# Interface mutations in a minibinder for the AP-2 C-terminal domain

A loop histidine, flanked by hydrophobic side chains, marks the site on the target, a tetrapod protein containing the transcription factor AP-2 C-terminal domain. All structures and binding outcomes here are computational predictions, not measurements.

Target sequence: MGEALHLARDFGYTCETEFPAKAVGEHLARQHMEQKEQTARKKMILATKQICKEFQDLLSQDRSPLGSSRPTPILDLDIQRHLTHFSLITHGFGTPAICAALSTFQTVLSEMLNYLEKHTTHKNGGAADSGQGHANSEKAPLRKASEAAEKEDGEERRRRGRKER

Starting 85-residue binder: GRPLTPRAIETVRLMEEFFEFLLPLLKALKRLALRKNAGSSEERREAIVRRYYRRRRALFRQHREDVALYLEIVEEEEEEAEAAS

Predicted structure:
Amino acid sequence: MGEALHLARDFGYTCETEFPAKAVGEHLARQHMEQKEQTARKKMILATKQICKEFQDLLSQDRSPLGSSRPTPILDLDIQRHLTHFSLITHGFGTPAICAALSTFQTVLSEMLNYLEKHTTHKNGGAADSGQGHANSEKAPLRKASEAAEKEDGEERRRRGRKER
Amino acid sequence: GRPLTPRAIETVRLMEEFFEFLLPLLKALKRLALRKNAGSSEERREAIVRRYYRRRRALFRQHREDVALYLEIVEEEEEEAEAAS
């Protein structure tokens, strides 16, 4: 695995653990709490989530060459050629970083939707309990990626470095 | 050898600029790891620093390999264009 790709995944993990998706989502949701706007706002959120998912699914099919690897493309060759150029410019960091940003945005959108549903009494009889709304933000598989990356490293250098803090 | 096209020159320059962006990002992640481990043993904190320097070296290597790959692709495309003309 290329080091820039590994770094992009570390960036994604940091987004997942440190970005305040719940607070941001709730803040954005509060801007549109008028009853006559709530249905349209929910539809907008759902439509945006679908487009983000389609975009993320497309990017997950990227088969850009990296290092000595030249995998066989599965996307339309015209779009793959453009993605390959972007991947080369960014050393394999760019596409997974965009995916991380899309995942963060989708978490924000989910938090917006959860907030609106909690504050809509007539639509949330028993169907919108807390179990589904919290699973996306609290059950993150955060520790697996970070711990695996740290444990896979051998020690190549013996330096004091900056041991402060 | 023939000179690189303006497009190839610009692409290599962008690759270099992005590589220079990745270096401080890696350093920031090391600093975050050290902050989260302020109470950890000296041995664990030293391991975090050693991992950083290993990854930094890998990033320099990757930059050179990726530039070489791009230039190989450019050369292949130029050879195909010359053969077709």

Binder helix 1 lays nonpolar side chains across target Leu7, Leu88, Ile89 and Phe93. On helix 2, Gln62, His63 and Asp66 hydrogen-bond to the target histidine, His91, while binder Arg55 forms salt bridges with target Glu3 and Asp10. Each mutant is made from, and compared with, the best binder so far, called the working design.

## Around target Leu7 and Asp10

The L29F/K30L mutant is a better predicted binder and becomes the working design. Binder Phe29 keeps the leucine's contact with target Asp10 and also reaches Leu7, while position 30 makes no lasting contact. Binder Leu22 gains target His91, and binder Glu76 loses its salt bridge to target Arg70. The larger ring plausibly helps, although the two mutations are not separated.

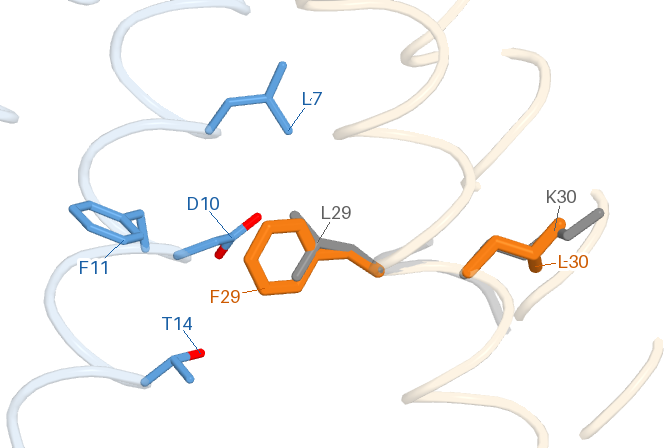
L29F and K30L, with old side chains in gray, new ones in orange, and target Leu7, Asp10, Phe11 and Thr14 in blue. In every panel, a dashed line is a polar contact in that particular model; the text follows the consensus of the predictions, so the two can differ.

Together, R55Y and L69I are predicted to weaken binding greatly. Binder Tyr55 rests against target His6, giving up both salt bridges, and the pose shifts. Binder Ile69 retains target Pro65 and Leu88 and adds Arg70, so lost charge pairing is the likelier cause.

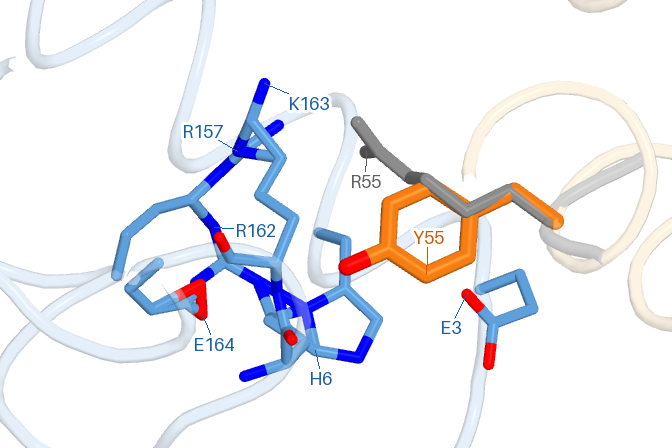
R55Y with nearby target residues, including Glu3 and His6.

With L14V and L25A, predicted binding is sharply reduced. Binder Val14 only grazes target Ile89, and binder Ala25 loses target Phe93 and scarcely reaches Leu7. The binder shifts, and the shorter side chains probably leave hydrophobic surface uncovered.

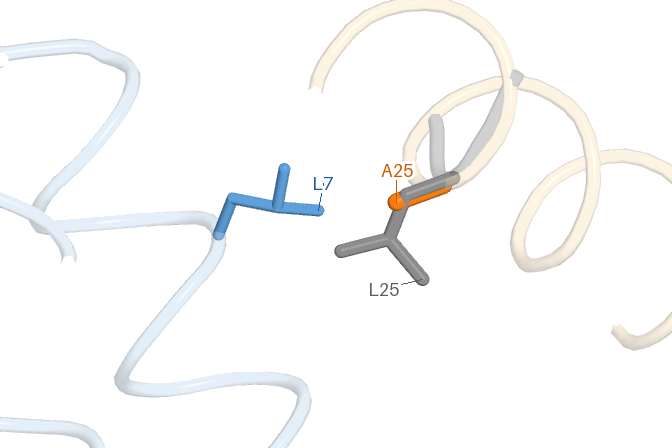
L25A beside target Leu7.

L32M is expected to enhance affinity and is carried forward. Binder Leu32 has no persistent partner, whereas the longer, more flexible methionine brushes target Thr14. The pose also moves, so this light contact may not be the whole explanation.

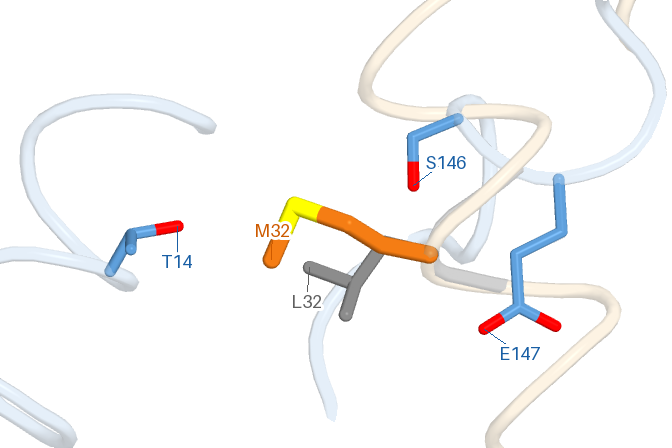
L32M with target Thr14, Ser146 and Glu147.

## Binder helix 2 and the target loops

Combining R56H with E78R improves predicted binding, and both are kept. Neither position steadily contacts the target before or after. The pose shifts and binder Leu59 gains target Leu7, but the contacts offer no direct role for either mutation.

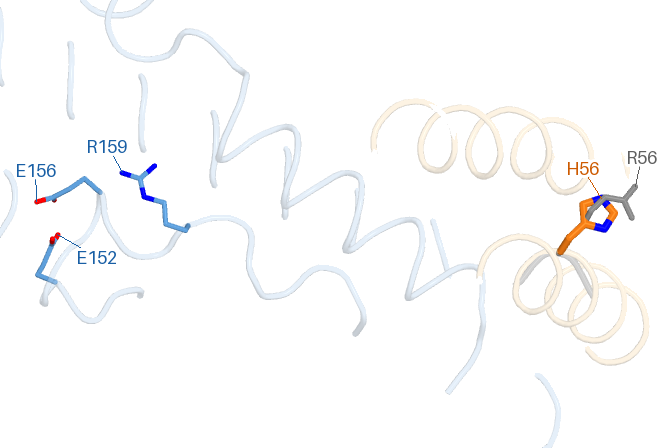
R56H with target Glu152, Glu156 and Arg159.

The M15Q/E80A mutant is a poorer predicted binder. Binder Met15 lies against target Leu88, Ile89 and His91; glutamine adds a hydrogen bond to the Leu88 backbone but no longer packs against His91. Binder position 80 stays out of contact, while binder Asp66 loses a hydrogen bond to the backbone of target Gly67.

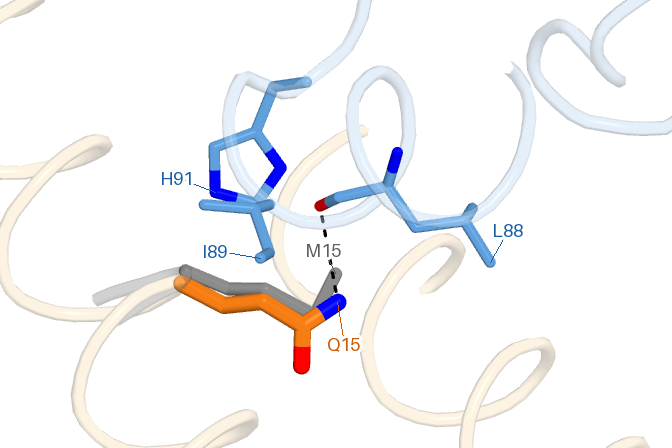
M15Q among target Leu88, Ile89 and His91.

Pairing M15Q with D66T is expected to reduce affinity substantially. Binder Gln15 loses both methionine's packing and its backbone hydrogen bond with target His91. Binder Thr66 sits against target Leu88 and His91 without aspartate's hydrogen bonds to Gly67 and His91. Loosening two holds on the histidine at once may explain the size of the loss.

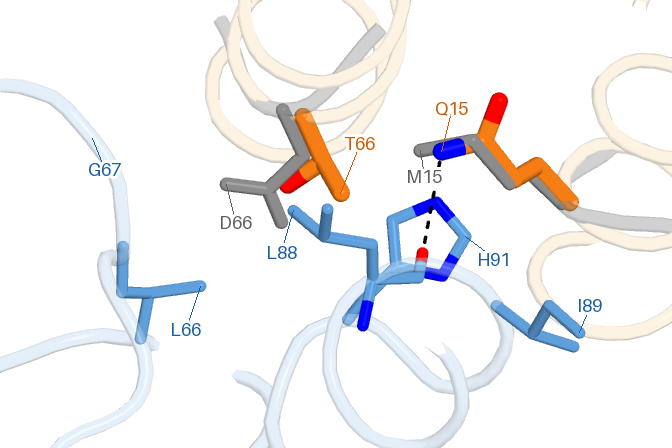
M15Q and D66T with target Leu66, Gly67, Leu88, Ile89 and His91.

M15Q alone reduces predicted binding. Glutamine keeps all three of methionine's partners and bonds to the backbone of target Leu88, but helix 2 contacts rearrange, with binder Leu69 losing target Leu66 and binder Tyr70 losing target Leu88. A polar amide probably suits this largely nonpolar patch less well, even with an extra hydrogen bond.

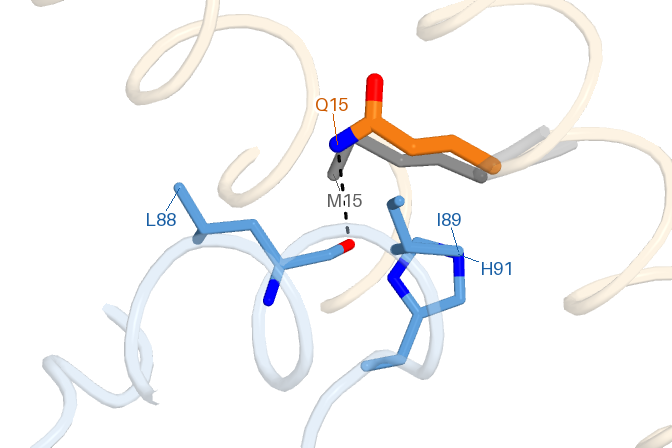
M15Q alone, with target Leu88, Ile89 and His91.

## The patch at target Phe93 and Leu7

F21Y makes a far poorer predicted binder. Binder Phe21 leans on target Phe93, whereas tyrosine holds no stable contact, and helix 2 loses contacts with target Leu7 and Leu66. The added hydroxyl may be hard to accommodate where the rings meet.

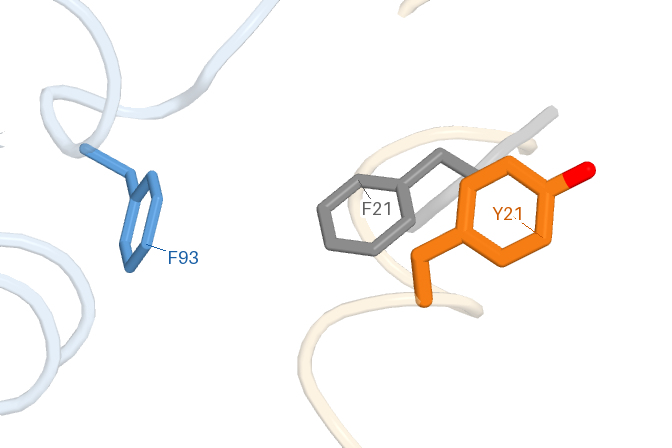
F21Y beside target Phe93.

F29L with A58D is predicted to weaken binding. Binder Phe29 by now spans target Leu7, Asp10 and Phe11, and leucine retains only Asp10. Binder Asp58 makes less contact with target Glu3 than alanine does and brings a like charge near it. Either change could contribute.

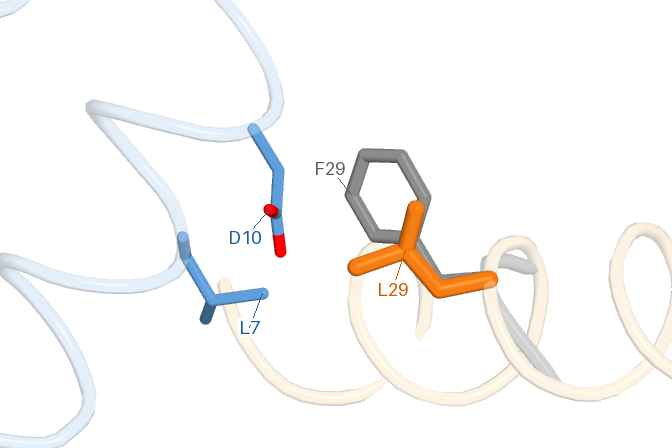
F29L with target Leu7 and Asp10.

For L26Y with D66E, predicted binding is greatly reduced. In the working design, binder Leu26 covers target Leu7 and binder Asp66 links target Gly67 and His91. Both replacements are larger and might crowd these sites, but the mutant cannot be placed reliably, so its contacts are unknown.

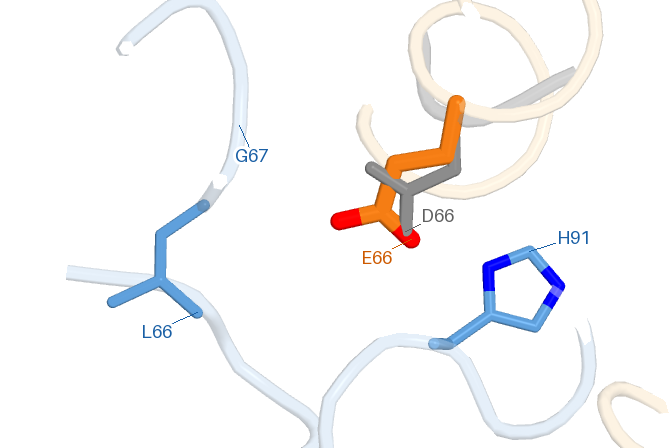
D66E with target Leu66, Gly67 and His91.

## Around target Leu88

I73P is expected to reduce affinity. Light contacts from binder Ile73 to target Pro65, Arg70 and Leu88 disappear, as does the salt bridge from binder Glu72 to target Arg70. Proline lacks a backbone amide hydrogen and may distort this turn of helix 2.

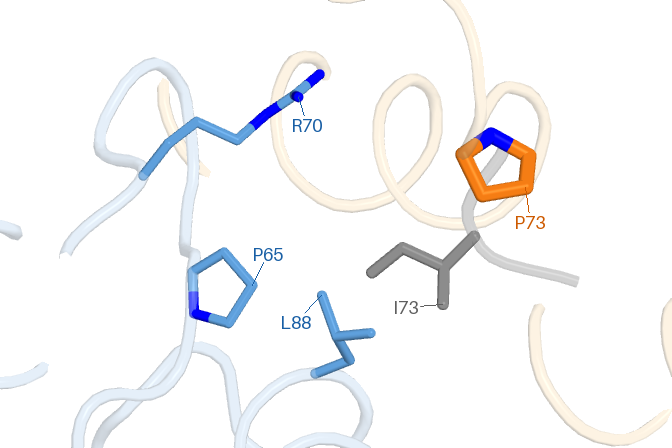
I73P with target Pro65, Arg70 and Leu88.

The F18Q/I73W mutant is a much poorer predicted binder. Binder Gln18 keeps target Thr90 but trades Phe93 for Ile89, while binder Trp73 spreads over target Arg81, His85 and Leu88. The lost aromatic contact may outweigh that added packing, though tryptophan could carry its own cost.

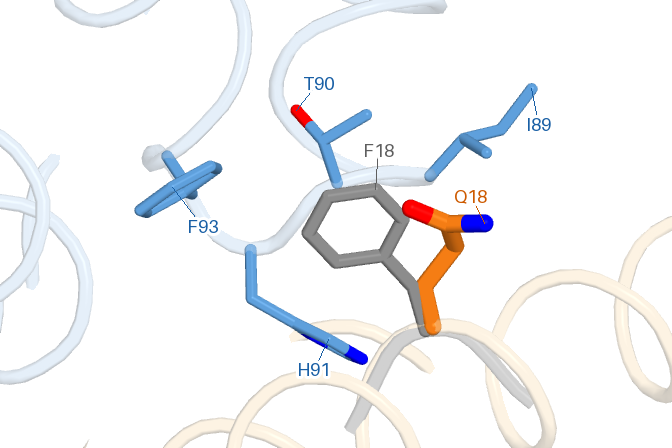
F18Q with target Ile89, Thr90, His91 and Phe93.

M15V and F29M together are predicted to weaken binding markedly. The short binder Val15 no longer reaches target Leu88, and binder Met29 loses target Leu7 and Phe11. Thinner hydrophobic packing at two points along helix 1 is a likely explanation.

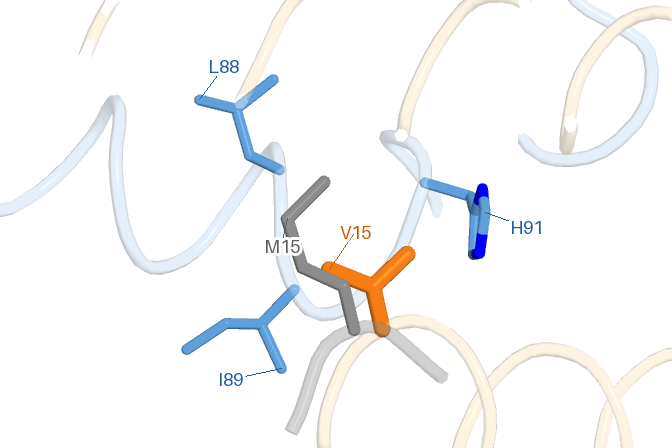
M15V with target Leu88, Ile89 and His91.

With E16R and D66T, predicted binding is improved, and both enter the working design. Binder position 16 has no regular partner in either form. Binder Thr66 again exchanges hydrogen bonds for packing against target Leu88 and His91, and binder Met15 loses its hold on target His91. The contacts do not readily explain the gain, and the contrast with M15Q/D66T suggests that threonine's effect may depend on the residues at binder positions 15 and 16.

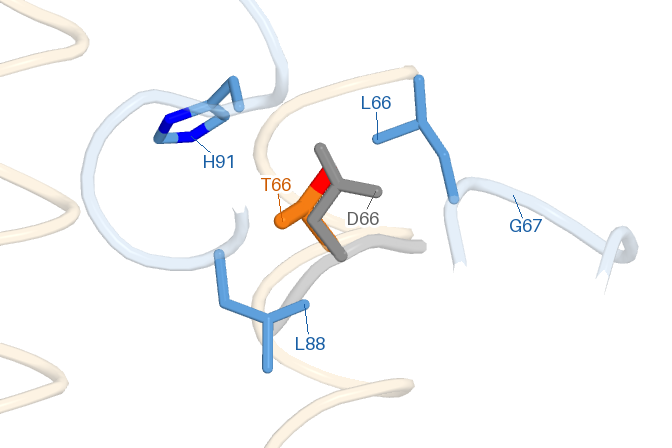
D66T with target Leu66, Gly67, Leu88 and His91.

## Along the target's N-terminal helix

K36R leaves predicted binding essentially unchanged and is not adopted. Binder Lys36 pairs with target Glu18 in the starting complex but no longer does so in the working design. Arginine preserves the charge and likewise finds no lasting partner.

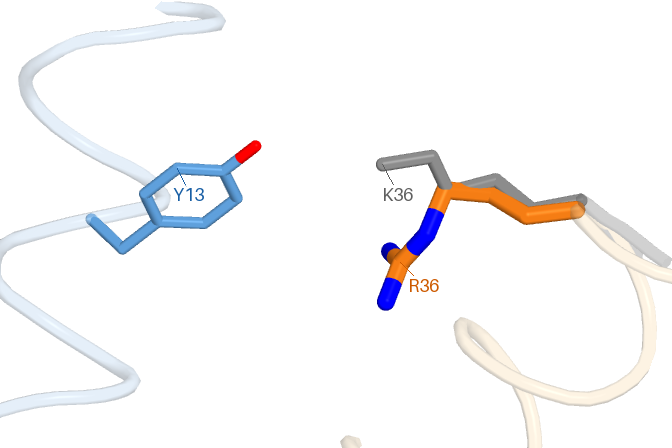
K36R near target Tyr13.

F29V combined with R55L is expected to reduce affinity severely. The mutations remove the ring that covers target Leu7 and Phe11 and the charge that pairs with target Glu3 and Asp10. Both losses plausibly matter, but no trustworthy pose emerges to show the new contacts.

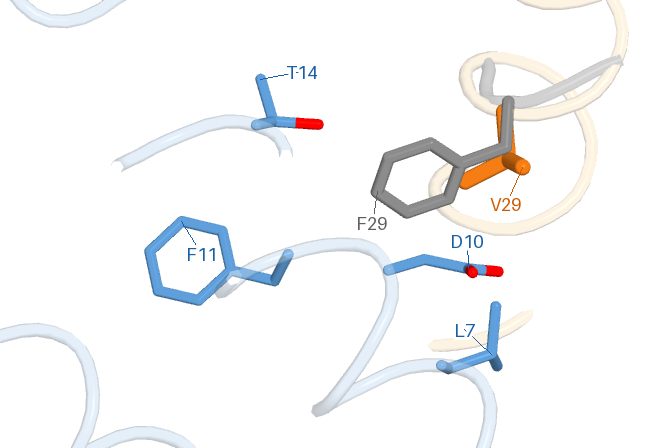
F29V laid onto the earlier design's pose, with target Leu7, Asp10, Phe11 and Thr14.

## The whole interface

The best design carries E16R, L29F, K30L, L32M, R56H, D66T and E78R. It is a far better predicted binder than the starting design, and its interface is modelled with confidence.

Final sequence: GRPLTPRAIETVRLMREFFEFLLPLLKAFLRMALRKNAGSSEERREAIVRRYYRRHRALFRQHRETVALYLEIVEEEREEAEAAS

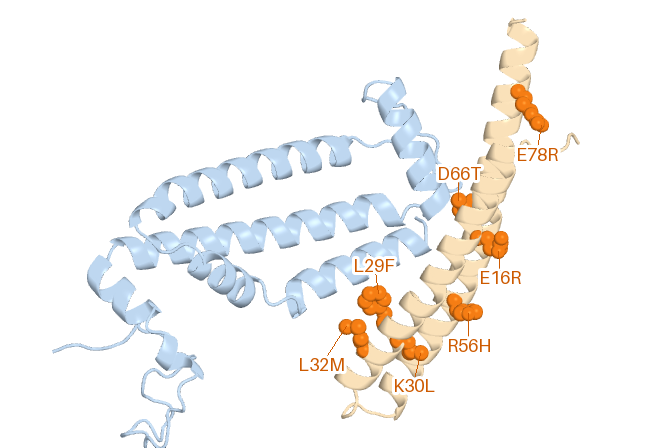
The final complex, with the target in pale blue, the binder in pale orange and side chains that differ from the start as orange spheres.

The predictions favor a continuous hydrophobic face on binder helix 1. Leu14 and Met15 cover the target's Leu88–Ile89 patch, binder Phe18 and Phe21 meet target Phe93, and binder Leu22, Leu25, Leu26 and Phe29 surround target Leu7, with binder Met32 at the edge. On helix 2, they favor keeping the positive Arg55 opposite target Glu3 and Asp10, polar Gln62 and His63 at target His91, and acidic Glu72 and Glu76 beside target Arg70. Binder Thr66 is favored in the company of Met15 and Arg16.

Single mutations argue against glutamine at binder position 15, tyrosine at 21 and proline at 73. Paired mutations, with less certainty about each position, argue against shortening the hydrophobic side chains of helix 1, replacing the rings at 18 and 29, or removing the charge at 55.